# Substitutions in a minibinder against an Asp23/Gls24 family protein

The target is an Asp23/Gls24 family envelope stress response protein from Lachnospiraceae.

Target sequence: MDTIKIANEVVAVIAALAAMEVDGVKSMAGNITNEMIQKLSKKSLSKGVRVDVNEGRVSVVLMLNIDYNASIPKVSENVQNRVKNAIESMTDLCVLEVVVKVAGVSVA

Starting binder sequence: SKEEEEADFLYSLGILIVYMFERNPKLGAEEAKIILRNVKNFDMFRKQLKKLRRKFRTKKKQKAIDIAESLVDEVEAEQ

Computed backbone of the complex, before any changes:
Amino acid sequence: MDTIKIANEVVAVIAALAAMEVDGVKSMAGNITNEMIQKLSKKSLSKGVRVDVNEGRVSVVLMLNIDYNASIPKVSENVQNRVKNAIESMTDLCVLEVVVKVAGVSVA
Amino acid sequence: SKEEEEADFLYSLGILIVYMFERNPKLGAEEAKIILRNVKNFDMFRKQLKKLRRKFRTKKKQKAIDIAESLVDEVEAEQ
């Protein structure tokens, strides 16, 4: 088979970058420590992003810090759309879901 | 294999750089794609990143390259 497999940690970084483009997202939140990643075969972590890839299908979990003035439901929907579009436009993966968790609300 | 994992990772980093360059589409995504084609190891990838740094001086492009170098550093440190 001549298919090159996209590294999960890169998919996670693409997801993080796409999420941070959405108005209302302050930063990625990372409760994930570097000790949690010892020697994962195909699983990777980016700060505040978890990516599971199974048979070309992707599930993404994002933990975000959101601006206190932002509408959480609206920001979440925009993040879901932006992340799905970014991953699917750059890769052959199919995004099944993008789960947005609000880790904190930042006071400017 | 280890070599296949490295190649997949470097290919994936190339995609990431092109994605970030496309967010400023007048400047250099096609050229970055060409420069990063056929990169086979971390040393070659770092050399090509140096080319990109010299060629594309905007803050957004430099940040994209910084992110890619950080990911390479992290993966190499795990070896």

Every structure here, and every gain, loss or lack of change, is computed rather than measured.

## Trial 1: Y19K

Tyr19, in the binder's first helix, rests against the target's Ile14, Leu17, Ala86 and Met90. Replacing it with lysine is predicted to be deleterious, so the starting design remains the running best. The variant has no reliably modelled position on the target. Lysine probably lacks the breadth to cover this nonpolar patch, and it brings a charge that is costly to bury.

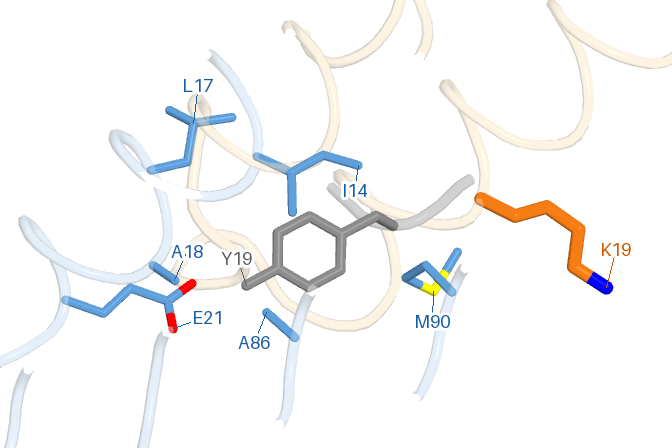
Y19K, with the old side chain in gray, the new one in orange and target residues, including Ile14, Leu17, Ala86 and Met90, in blue. Dashes in these pictures mark polar contacts in a single prediction; the text follows the consensus of the predictions, so the two can differ.

## Trial 2: Y19N

The same tyrosine now gives up its ring for the small amide of asparagine. The predicted effect is negative, and the binder's placement is again uncertain. Since asparagine is uncharged, the likelier problem common to both substitutions is the loss of a large hydrophobic surface.

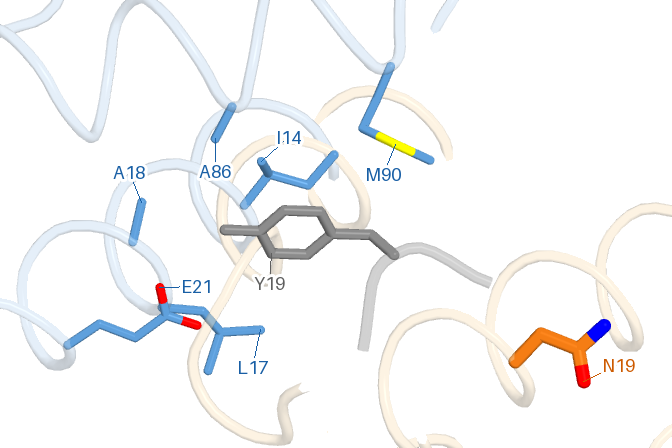
Y19N beside the target's Ile14, Leu17, Ala86 and Met90.

## Trial 3: Y11V + L71N

The binder's Tyr11 lies against the target's loop residues Ile4 and Ile6, while Leu71, in the fourth helix, has no consistent target contact. The pair is predicted to be damaging and yields no dependable docked structure. Valine may be too short to reach the isoleucines, or asparagine may destabilize the binder's fold.

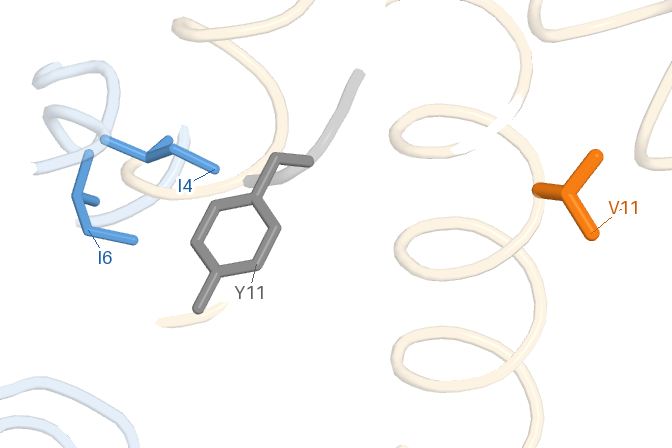
Y11V near the target's Ile4 and Ile6.

## Trial 4: E5V

Glu5, near the start of the binder's first helix, makes no lasting contact with the target. Valine here is predicted to be neutral and is not kept. It stays clear of the target too, which probably explains why losing the charge matters so little.

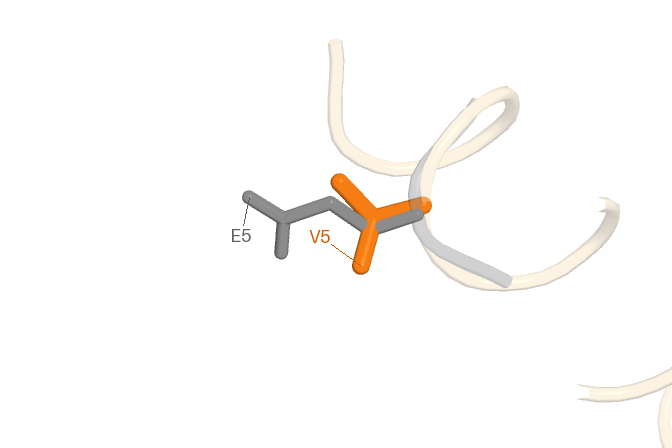
E5V, with no target residue near enough to draw.

## Trial 5: S12I + R23Y

The binder's Ser12 hydrogen-bonds to the backbone of target Ala7 and touches Ala7 and Val10. Farther along the first helix, Arg23 forms a salt bridge with target Glu21, although it also sits near the like-charged Arg82. Together the substitutions are predicted to be deleterious, leaving the binding mode unresolved. Isoleucine cannot supply serine's side-chain hydrogen bond and tyrosine cannot form the salt bridge, so either could be responsible.

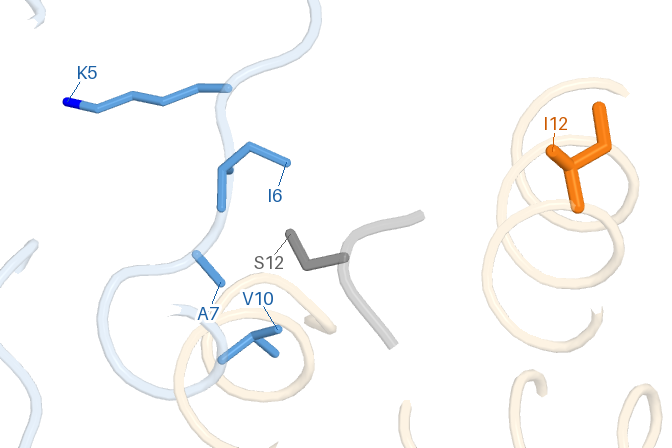
S12I beside the target's Ile6, Ala7 and Val10.

## Trial 6: E5Y + L16Y

Tyrosines replace the binder's Glu5, which lies off the interface, and Leu16, which meets Val13 on a target helix. The predicted effect is negative, with no trustworthy arrangement of the two chains. Because position 5 accepts valine, crowding at position 16 is the more plausible cause, though this pair cannot establish it.

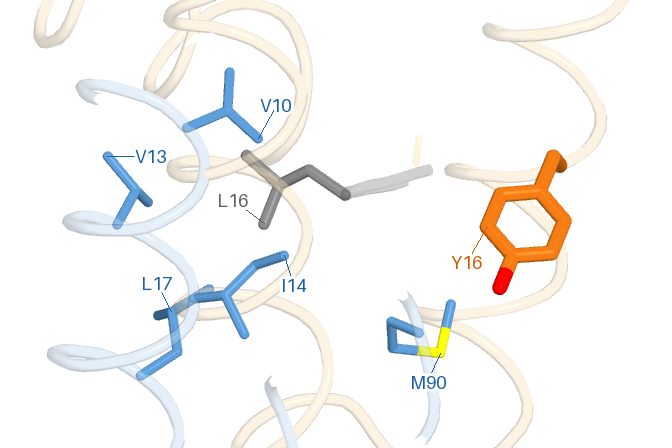
L16Y among the target's Val10, Val13, Ile14 and Leu17.

## Trial 7: S12Y + I15R

This trial changes the binder's Ser12, with its hydrogen bond to target Ala7, and Ile15, which leans on target Met90. The combination is predicted to be damaging, and the variant cannot be placed with confidence. A ring may not fit where serine approaches the backbone, and arginine puts a charge against a nonpolar side chain. Both substitutions at position 12 enlarge it, but neither is tested alone.

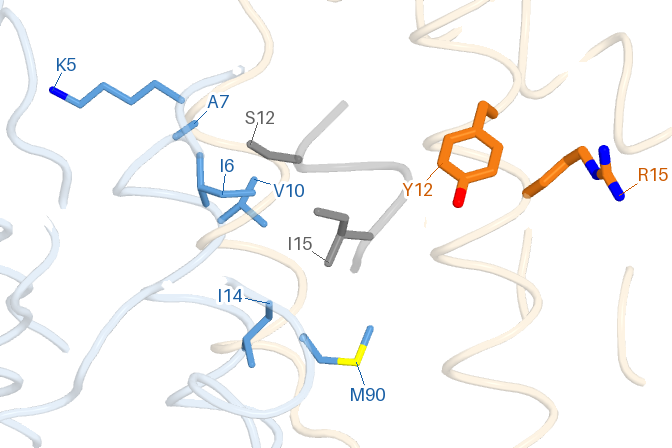
S12Y + I15R near the target's Ala7, Val10, Ile14 and Met90.

## Trial 8: D8Y + E22D

Toward opposite ends of the binder's first helix, Asp8 touches target Lys5 and Glu22 grazes Met90. The pair is predicted to be tolerated, without an advantage, and is not carried forward. Tyr8 lies along target Lys5, Ile6 and Ala7 and hydrogen-bonds to the backbone of the latter two. Meanwhile, the binder's Tyr11 loses Ile6, and the shorter Asp22 falls away from Met90. These gains and losses may cancel.

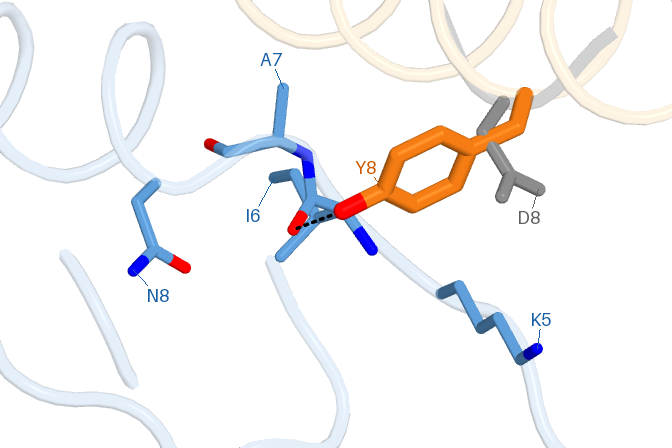
D8Y alongside the target's Lys5, Ile6, Ala7 and Asn8.

## Trial 9: F21L + I35M

Neither Phe21, in the binder's first helix, nor Ile35, in its second, touches the target consistently. Substituting both is predicted to be strongly beneficial, and this variant becomes the running best. Met35 reaches target Ile37, while Leu21 remains out of contact. The binder also shifts on the target, and its Arg23 is no longer close to target Arg82.

Methionine's long, flexible side chain may extend the hydrophobic interface, and leucine may alter how the binder's helices fit together. Relief of charge repulsion could also help. The credit cannot be assigned to either substitution alone.

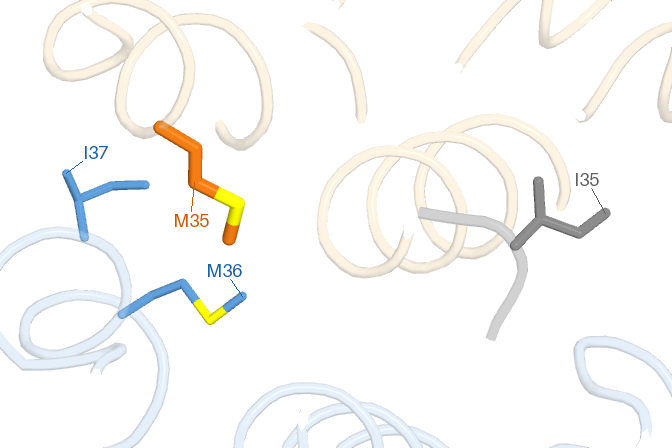
I35M next to the target's Met36 and Ile37.

## Trial 10: L16Y

The binder's Leu16, still against target Val13, now becomes tyrosine with no accompanying substitution. The predicted effect is strongly negative, and no convincing complex emerges. This isolates the substitution suspected in trial 6, though on a newer background. The site appears to suit leucine's shape, with little room for a rigid ring and its hydroxyl.

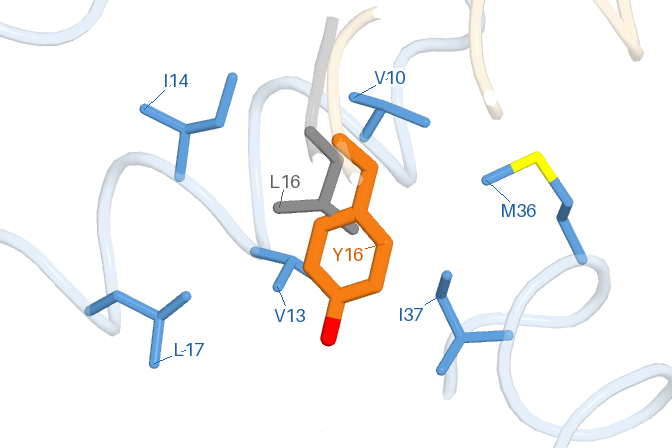
L16Y among the target's Val10, Val13, Leu17, Met36 and Ile37.

## Trial 11: V18I + F56Y

Val18, in the binder's first helix, and Phe56, in one of its loops, both press against target Met90. Although these substitutions add only a methylene and a hydroxyl, they are predicted to be highly damaging. The binder no longer has a well-defined position. Packing around Met90 may be too tight for extra bulk, or the hydroxyl may be buried without a partner.

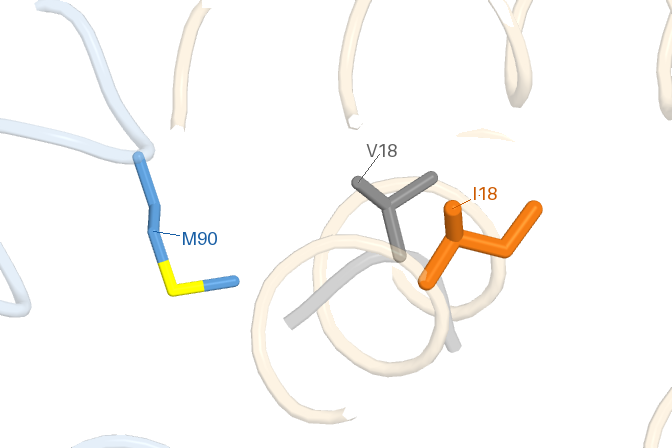
V18I beside the target's Met90.

## Trial 12: E22M

The binder's Glu22 only brushes target Met90. Methionine in its place is predicted to be advantageous and joins F21L + I35M in the running best. Met22 settles against Met90, and the binder's Lys61 gains a hydrogen bond to the backbone of target Ser89. A side chain with similar reach but no charge is probably a better match for the hydrophobic Met90.

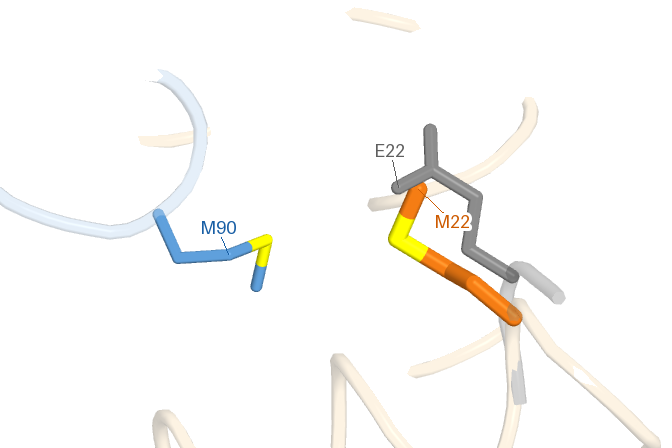
E22M beside the target's Met90.

## Trial 13: F9E

Phe9, in the binder's first helix, contacts Leu40 in a target loop. Glutamate is predicted to be neutral here, so phenylalanine stays. Glu9 forms a salt bridge with target Lys43, and the binder's Leu16 picks up a contact with Leu40. These new interactions plausibly compensate for the missing ring.

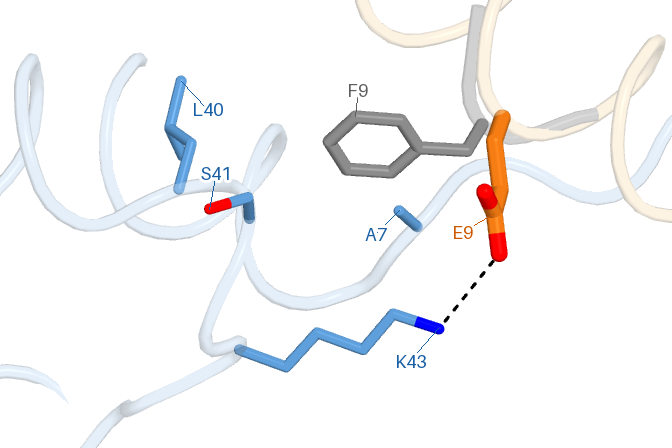
F9E near the target's Ala7, Leu40, Ser41 and Lys43.

## Trial 14: L16I + M22Q

The binder's Leu16 sits against target Val13, and its Met22 against Met90. Changing both is predicted to be strongly deleterious. Ile16 touches Val10 as well as Val13, Gln22 only skims Ser89 and Met90, and the binder's Lys61 gains contact with Met90. However, the binder's Tyr11 loses target Ile6, and Ser12 loses both its packing and its hydrogen bond with Ala7.

Isoleucine branches closer to the backbone than leucine and may nudge the helix away from that loop. Polar glutamine may also forfeit what methionine gains. Their separate contributions are unknown.

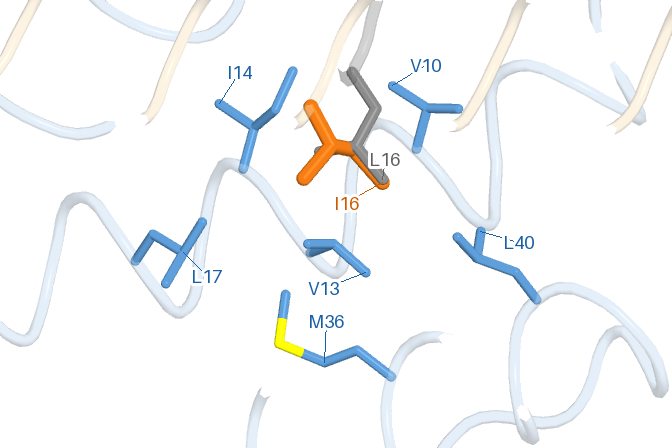
L16I among the target's Val10, Val13, Leu17 and Leu40.

## Trial 15: M22V + R23M

The binder's Met22 covers part of target Met90. Its neighbor Arg23 lies against target Leu17 and Glu21, hydrogen-bonding to the backbone of the first and forming a salt bridge with the second. For this pair, the predicted effect is negative. Val22 falls short of the target, Met23 retains only packing against Glu21, and the binder's Glu31 loses target Ile37. Shorter reach at position 22 and lost polar bonds at position 23 could both contribute.

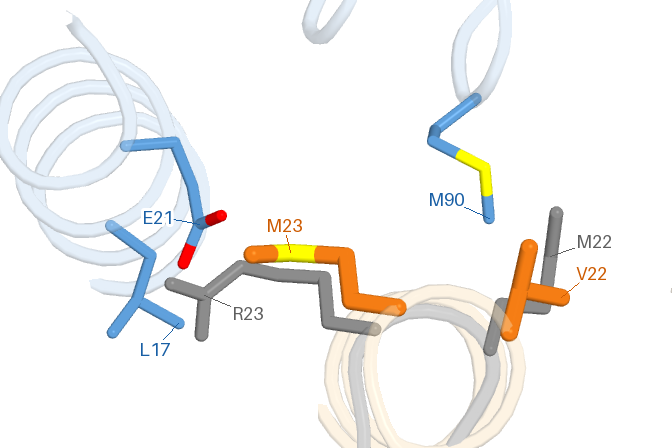
M22V + R23M near the target's Leu17, Glu21 and Met90.

## Trial 16: K61I

Lys61, in the binder's fourth helix, hydrogen-bonds to the backbone of target Ser89. Isoleucine is predicted to be deleterious and is not adopted. It makes no sustained target contact, probably because it has neither lysine's length nor its amino group.

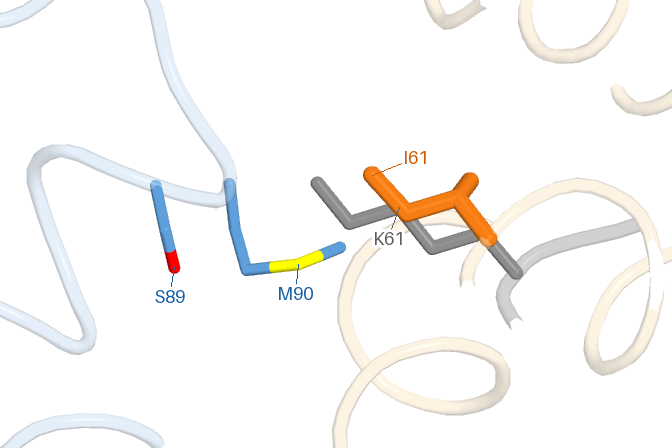
K61I near the target's Ser89 and Met90.

## What the predictions favor

The best design overall carries F21L + E22M + I35M. It is predicted to be a large improvement on the start, with a confidently modelled interface.

Final binder sequence: SKEEEEADFLYSLGILIVYMLMRNPKLGAEEAKIMLRNVKNFDMFRKQLKKLRRKFRTKKKQKAIDIAESLVDEVEAEQ

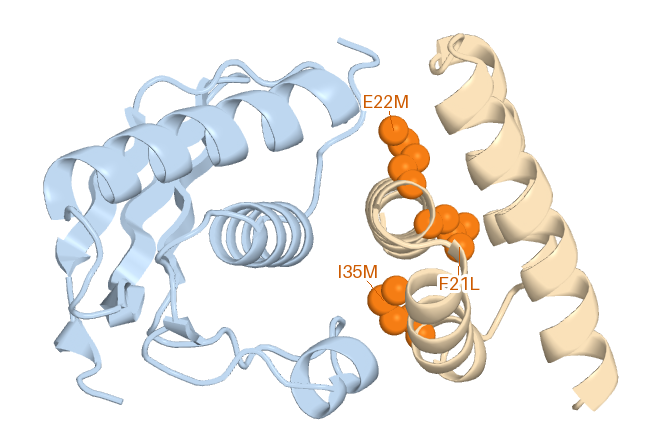
The final complex, with the target in pale blue, the binder in pale orange and side chains that differ from the start as orange spheres.

The predictions favor close hydrophobic packing, mostly from the binder's first helix. Position 19 suits a broad ring across target Ile14, Leu17, Ala86 and Met90, and position 16 suits leucine against Val13. Target Met90 is also surrounded by the binder's Ile15, Val18, Phe56 and Met22, where a long nonpolar side chain is preferred to glutamate. Met35, reaching target Ile37, is favored together with Leu21, though their effects are not separated.

Around this core, the predictions favor keeping the binder's Lys61 for its hydrogen bond to the target's Ser89 backbone. Paired substitutions suggest, less firmly, keeping Tyr11 against target Ile4 and Ile6, a small hydrogen-bonding serine at position 12 for Ala7, and Arg23 for Glu21. Binder positions 5, 8 and 9 appear more permissive.

The substitutions to avoid are lysine or asparagine at position 19, tyrosine at 16 and isoleucine at 61. Extra bulk at position 12, and added bulk or polarity at positions 15, 18 and 56 around target Met90, are also suspect.